# Shaping a nanobody against a MORN repeat surface

A tryptophan lies on the strands of the target, a MORN repeat variant from Streptomyces, with nonpolar side chains and acidic ones nearby. Here we follow variants of a 117-residue nanobody modelled against this surface, comparing each with the best design so far. All structures and binding effects are computed predictions, and none has been measured.

Target sequence: MTSPKRIDIDDPEVDMDGGGNLSYKGEPFTGEVAEYAGDSLISLDEYADGVLHGKSQEWHLNGTLSSAGRAKHGHPVGTWKQWHPNGSIASERVFAAAGRTMLSDRAWDENGNLTREWQRNTD

Starting nanobody: QLQLVESGGGLVQAGGSMRLSCAASGSFKFSPMGWHRQAPGKQRELVAAILRDAAMYDDSVKGRFTISRDNTKNTVYLQMNSLKVEDTAVYYCARLKFFYSPALAYWGQGTQVTVSS

The predicted pose of the binder on its target:
């Protein structure tokens, strides 16, 4: 019998320990974890052995994508993008492969004007 | 997008108490939640965070502030006792994606807390 490919985070068989390790029916979960607000899918995250690992997507209540990026062993890695509800880019952040360290950050308002820009000094 | 709505701020005399609330439009049973604050001219700083029942606090508020959550109401609270003038700031509720990396957090609009001497 195979584990489900996707589970709902509100499923009563889903639990999480104090360290953030997610289980399904008592076993560390591997697969997609969905979250809903009412009938709206608002988050879909890949897990490996109970830990965020892989693709991560979030949506505004109007159904448009609000956030997308990747995680590795519970940390953000690579390029993360966020969007305003009108679909325009809101931010672009780049994280180091080791995670936790943000290498750059750019943000825009709903009209496309740059409102924040920063890069880590690599010296 | 999840909505986070803070309430409970206002003016209070030093030594007083105040309770902030943060209601979310979706479940956050397993999401790290936090309170941050930004005083005039300063950077936004962590005040308290909670994951499940495990809470952590900045040293400046330990013993005076308590973070708690009510998952049935999708609400996080910050009980602030023995308030000091230094606690004056805009307080922001946050839903964290990664417990140790607030850069990707979703923020509320903030609520002003003003502590007068």
């Amino acid at each position: 019998m195979t584990s489900p490919k996707r589970i709902d985070i509100d499923d009563p068989e889903v639990d999480m320990d104090g360290g953030g390790n997610l289980s399904y029916k008592g076993e560390p979960f591997t697969g997609e974890v969905a979250e809903y607000a009412g009938d709206s899918l608002i988050s879909l995250d890949e897990y490996a052995d109970g830990v965020l690992h892989g693709k991560s997507q979030e949506w505004h209540l109007n159904g448009t994508l609000s956030s997308a990026g990747r995680a590795k062993h519970g940390h953000p890695v690579g390029t993360w993008k966020q969007w305003h509800p009108n679909g325009s880019i809101a931010s672009e952040r780049v994280f180091a492969a080791a995670g936790r360290t943000m290498l750059s950050d750019r943000a825009w308002d709903e009209n496309g004007n740059l409102t924040r820009e920063w890069q880590r000094n690599t010296d | 997008q999840l909505q986070l709505v803070e309430s409970g701020g206002g003016l209070v005399q030093a030594g007083g108490s105040m309770r902030l609330s943060c209601a979310a439009s979706g479940s956050f049973k397993f999401s790290p939640m936090g309170w941050h604050r930004q005083a005039p001219g300063k950077q936004r700083e962590l005040v308290a965070a909670i994951l499940r029942d495990a809470a952590m606090y900045d040293d400046s508020v330990k013993g005076r502030f308590t973070i708690s959550r009510d998952n049935t109401k999708n609400t996080v609270y910050l009980q602030m006792n023995s308030l000091k003038v230094e606690d004056t700031a805009v307080y922001y509720c946050a839903r964290l994606k990664f417990f140790y990396s607030p850069a990707l957090a979703y923020w509320g609009q903030g609520t002003q807390v003003t502590v007068s001497s």

Residues are numbered sequentially along each chain, without antibody conventions, and mutations are always in the binder. The tryptophan is target W80, which the binder's CDR3 loop covers with F98 and L104. CDR3 also reaches the target's acidic E35, D45 and E58, while CDR1 and CDR2 face the target's stretch from I9 to M16.

## The acidic strands and their nonpolar neighbours

We begin with S27->L + R95->T + Y106->W. In the starting binder, S27 hydrogen-bonds to target D10, R95 forms a salt bridge with target E35, and Y106 rests against target E58 and hydrogen-bonds to it. In the presence of these mutations, predicted binding is diminished.

L27 and T95 find no lasting partners, and W106 lies against target H60 and Q82. Losing polar contacts with acidic residues probably explains the decline, though no single mutation can be blamed. The starting design stays.

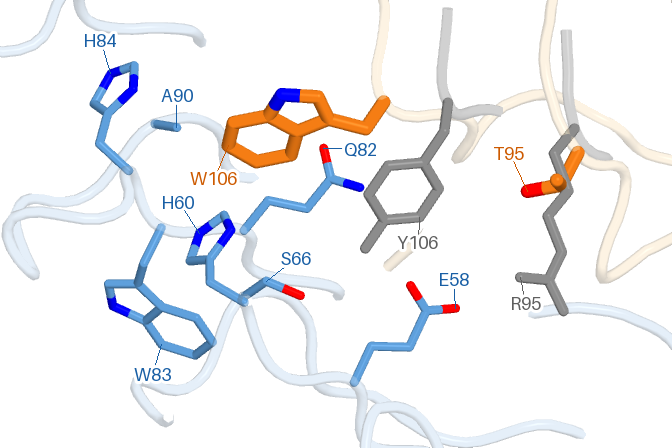
Y106->W and R95->T are shown with target residues including E58, H60 and Q82, with old side chains gray, new ones orange and the target's residues blue. Each close-up shows one of several predicted models, with close polar atoms joined by dashes; only those that persist from model to model count as bonds in the text.

F30->N replaces a CDR1 ring that lies across target I9, V14, D15 and M16. If the binder undergoes this mutation, its complex is expected to form about as readily.

N30 still touches target I9 and M16 and adds a hydrogen bond to the I9 backbone, which may offset the smaller contact surface. The mutation is not carried forward from this variant.

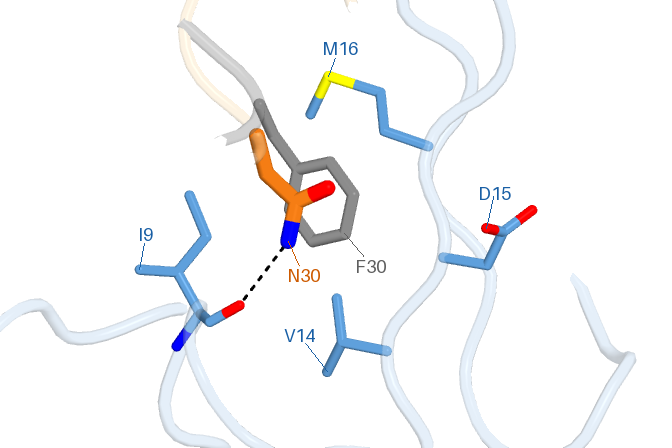
F30->N is shown with target I9, V14, D15 and M16.

A103->D puts an acid in CDR3, where alanine leans on target R93 and hydrogen-bonds to it through the binder's backbone. The mutation appears inconsequential for predicted binding.

D103 retains the backbone bond and touches target F95, but forms no salt bridge with the arginine. A bond made by the main chain can plausibly tolerate different side chains. A103 stays.

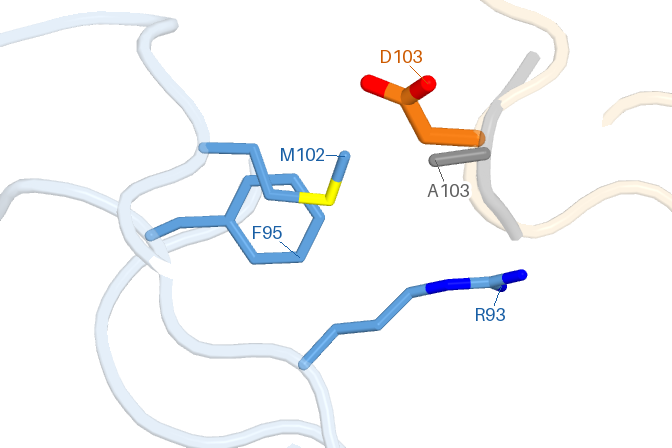
A103->D is shown with target R93, F95 and M102.

R95->K + F98->Y + L104->V alters three CDR3 residues. R95 pairs with target E35, F98 nestles among target L52, A71, G74, H75, P76 and W80, and L104 covers target P76, W80 and F95. The predicted change in binding is a large decrease.

The binder can no longer be placed reliably, so there are no new contacts to inspect. A shorter cation, an added hydroxyl or a smaller hydrophobe could each spoil a close fit, however conservative they look. All three are dropped.

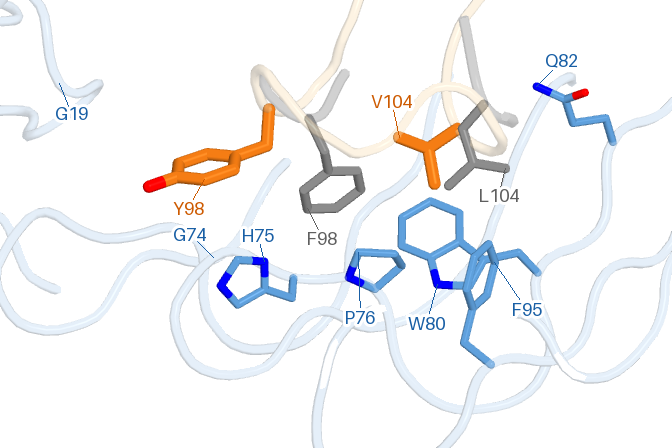
F98->Y and L104->V are shown with target residues including P76, W80 and F95.

## CDR2 and the charged side chains of the sheet

R52->V removes a CDR2 arginine that forms a salt bridge with target D15 and a hydrogen bond to the backbone of target M16. The binder with this mutation is predicted to outbind the best design so far.

V52 sits against target M16, and binder Q1 gains a hydrogen bond to target E58. Charged groups must shed water to pair, so the salt bridge may have been worth no more than a small nonpolar contact. V52 is carried forward.

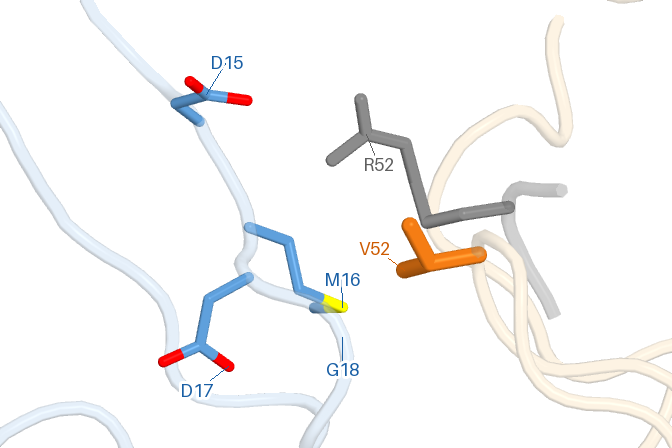
R52->V is shown with target D15, M16, D17 and G18.

K97->N changes the CDR3 lysine that bridges target D45 and E58 and hydrogen-bonds to target S56. Introducing it is expected to lower binding sharply.

N97 makes no stable contact, and the nanobody settles in a different orientation. Asparagine probably lacks both the reach and the charge to engage the paired acids. K97 stays.

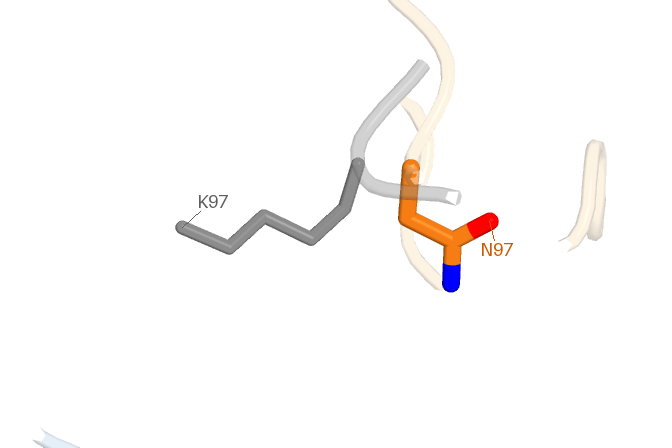
K97->N is shown with the old binder laid onto the new pose and no target residue close enough to draw.

S31->Y enlarges a CDR1 serine that has no regular partner on the target. With the tyrosine present, modelled binding appears unaffected.

Y31 lies against target E35 and hydrogen-bonds to it. These added contacts bring no evident gain, perhaps because that acid already pairs with binder R95. S31 stays.

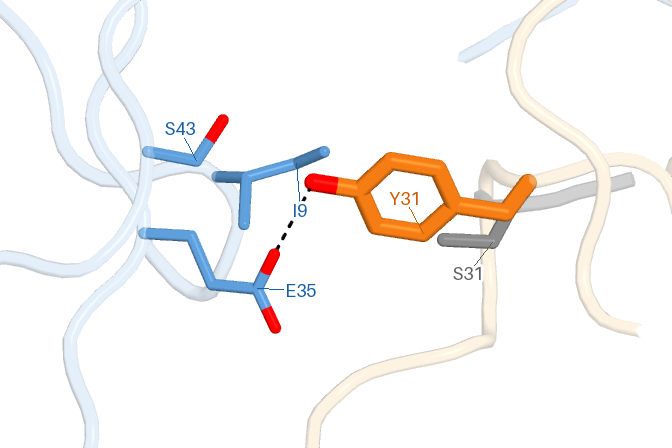
S31->Y is shown with target I9, E35 and S43.

## CDR1 and the target's N-terminal stretch

F28->I changes another CDR1 residue that makes no sustained contact with the target. If the binder undergoes this mutation, its complex is predicted to form more readily.

I28 has no lasting target contact either, so the contacts do not explain the gain. An effect on loop shape is possible. I28 joins V52 in the best design so far.

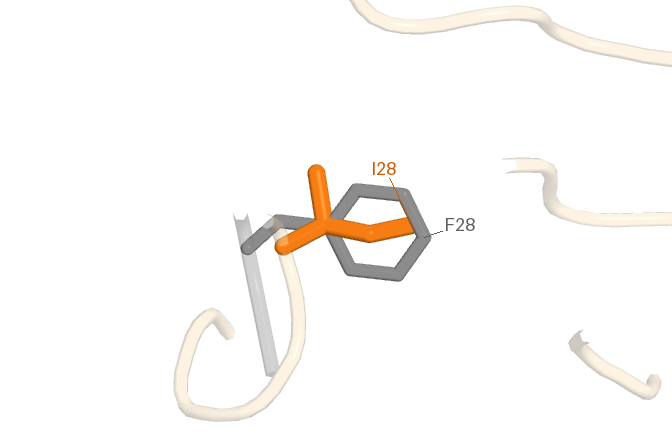
F28->I is shown with no target residue close enough to draw.

Next comes F30->N + A103->G + L104->I. At this stage F30 covers target I9 and V14 through M16, A103 bonds through its backbone to target R93 and touches target F95, and L104 rests on target W80 and F95. The combination appears beneficial to predicted binding.

N30 hydrogen-bonds to the backbones of target I9 and M16, G103 preserves the bond to target R93, and I104 reaches target P76 as well as W80 and F95. F30->N alone was neutral in the starting design, which hints at a role for the CDR3 changes, but their shares cannot be separated. All three are carried forward.

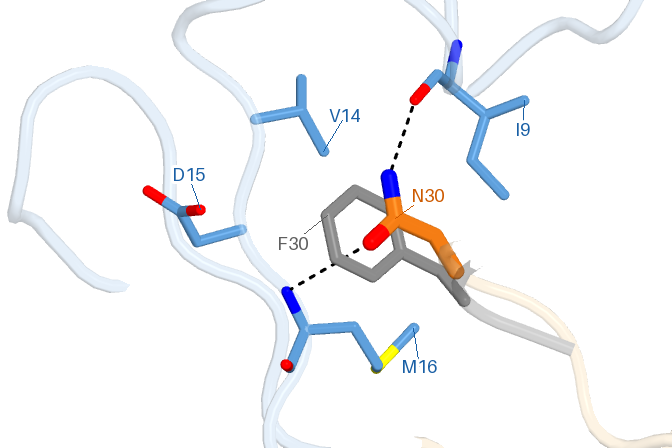
F30->N is shown beside target I9, V14, D15 and M16.

N30->Y puts a ring where asparagine bonds to the backbones of target I9 and M16. The computed change in binding is essentially none.

Y30 spreads over target I9, V14, D15 and M16, hydrogen-bonding to D15 and the V14 backbone. A broad ring and a small amide seem to be comparable ways of meeting this surface. N30 stays.

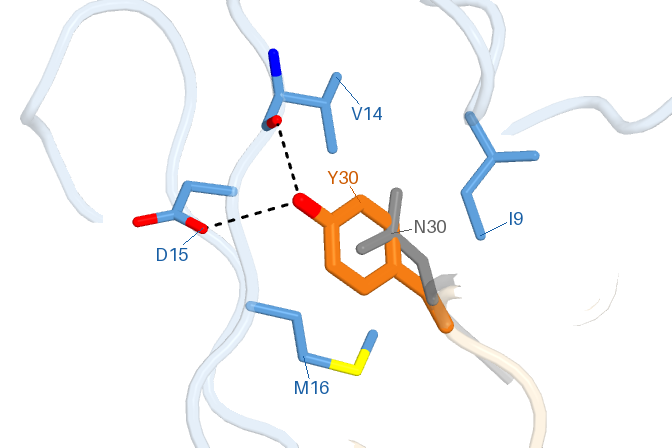
N30->Y is shown with target I9, V14, D15 and M16.

## The tryptophan patch and the CDR1 edge

F98->S shrinks the CDR3 residue lodged among target L52, A71, W80 and the loop from G74 to P76. The binder with this mutation is predicted to underperform the best design so far by a wide margin.

No dependable arrangement of the complex emerges. A small polar serine presumably cannot fill the largely nonpolar space that the ring occupies. F98 stays.

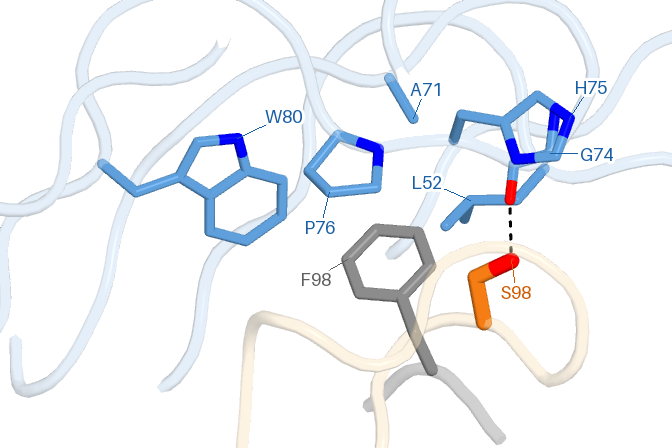
F98->S is shown with target L52, A71, G74, H75, P76 and W80.

K29->T replaces a CDR1 lysine that only grazes target V14 and D15. Introducing it is expected to lower binding greatly.

T29 has no persistent contact, but losing so light a touch hardly explains the result. The lysine may attract the acidic target from a distance or support the loop's shape. K29 stays.

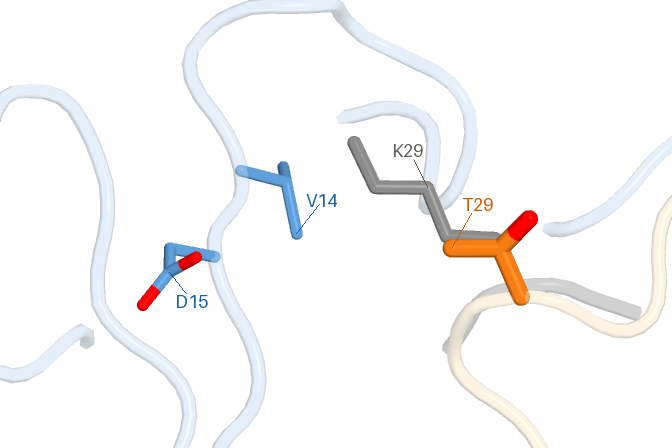
K29->T is shown with target V14 and D15.

I104->R places a charge where isoleucine covers target P76, W80 and F95. In its presence, predicted binding is greatly diminished.

R104 leaves that patch and merely brushes target E58, H60, S66 and Q82. The nanobody shifts, and its Q1 loses a backbone hydrogen bond with target W59. The patch probably suits a hydrophobic side chain because burying a charge there is costly. I104 stays.

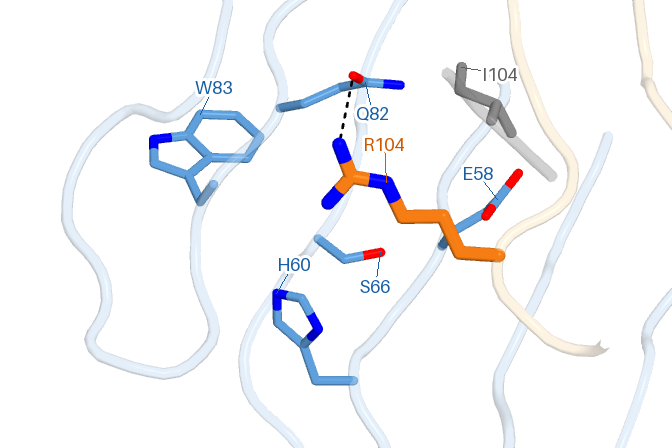
I104->R is shown with target E58, H60, S66, Q82 and W83, with the old binder laid onto the new pose.

## Around target M16 and E35

N30->V exchanges the amide that bonds to the backbones of target I9 and M16 for a branched hydrophobe. With this mutation, the complex is expected to form less readily.

V30 touches target I9, D15, M16 and L22 without hydrogen bonds. Valine may fall short because it offers neither asparagine's polar bonds nor the broad face of phenylalanine or tyrosine. N30 stays.

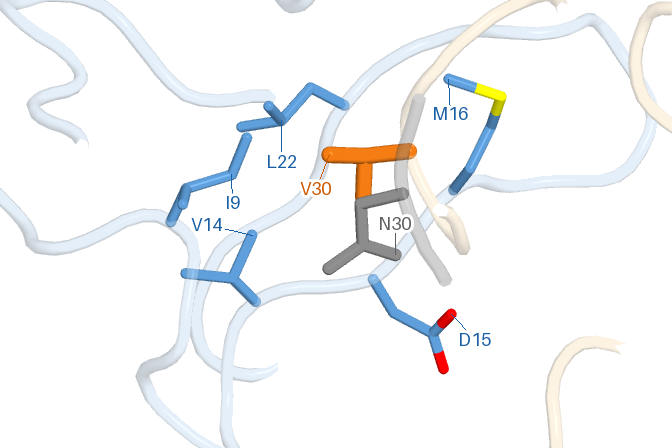
N30->V is shown with target I9, V14, D15, M16 and L22.

R95->L replaces the CDR3 arginine that pairs with target E35. The mutation appears strongly detrimental to modelled binding.

The nanobody adopts another orientation, with L95 against target M16. This single change suggests that the salt bridge helps position the binder. The earlier variants containing T95 or K95 also fared worse, though both carried other mutations. R95 stays.

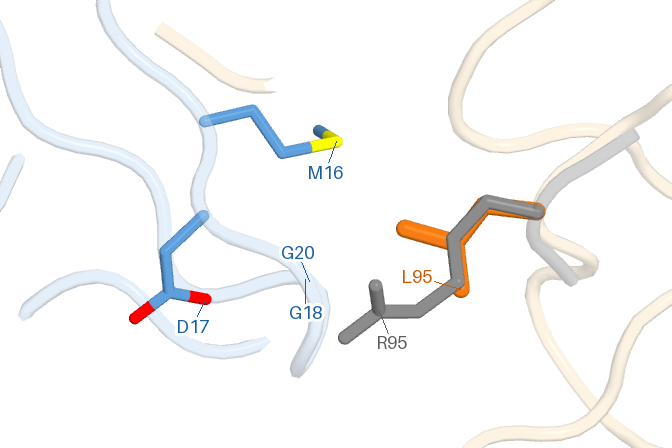
R95->L is shown with target M16, D17, G18 and G20, with the old binder laid onto the new pose.

V52->R restores arginine where valine now rests on target M16 and D17. The predicted change in binding is negligible.

R52 regains its salt bridge with target D15 and its bond to the target M16 backbone. Valine's earlier advantage does not recur, so it may depend on the rest of the binder, which has since changed. V52 stays.

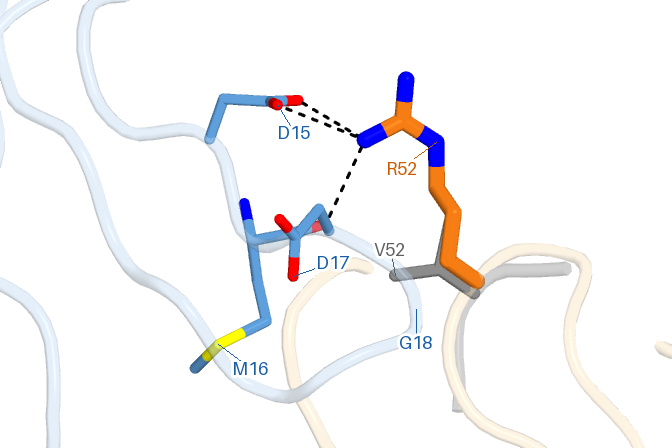
V52->R is shown with target D15, M16, D17 and G18.

## The interface as a whole

The best design overall carries F28->I + F30->N + R52->V + A103->G + L104->I. It is predicted to bind far better than the starting nanobody, and its interface is modelled with confidence.

Final nanobody: QLQLVESGGGLVQAGGSMRLSCAASGSIKNSPMGWHRQAPGKQRELVAAILVDAAMYDDSVKGRFTISRDNTKNTVYLQMNSLKVEDTAVYYCARLKFFYSPGIAYWGQGTQVTVSS

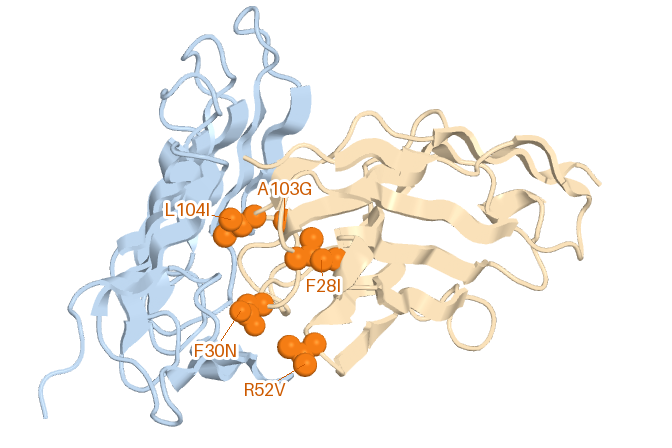
The whole final complex is shown with the target pale blue, the binder pale orange and the side chains that differ from the start as orange spheres.

The predictions favor a binder whose CDR3 combines long positive side chains with hydrophobic ones. Binder R95 meets target E35, and binder K97 spans target D45 and E58. Around target W80, they favor phenylalanine at binder position 98 and an aliphatic residue such as isoleucine at 104. Position 103 contributes a backbone bond to target R93 that survives with alanine, aspartate or glycine.

In CDR1, the predictions favor isoleucine at 28 and lysine at 29, although neither makes much contact. Position 30 accepts asparagine or an aromatic ring, and position 52 in CDR2 accepts valine or, in the final context, arginine.

The changes to avoid, according to the predictions, are removing the positive residues at binder positions 29, 95 and 97, shrinking the ring at 98 to serine, putting arginine at 104 and placing valine at 30.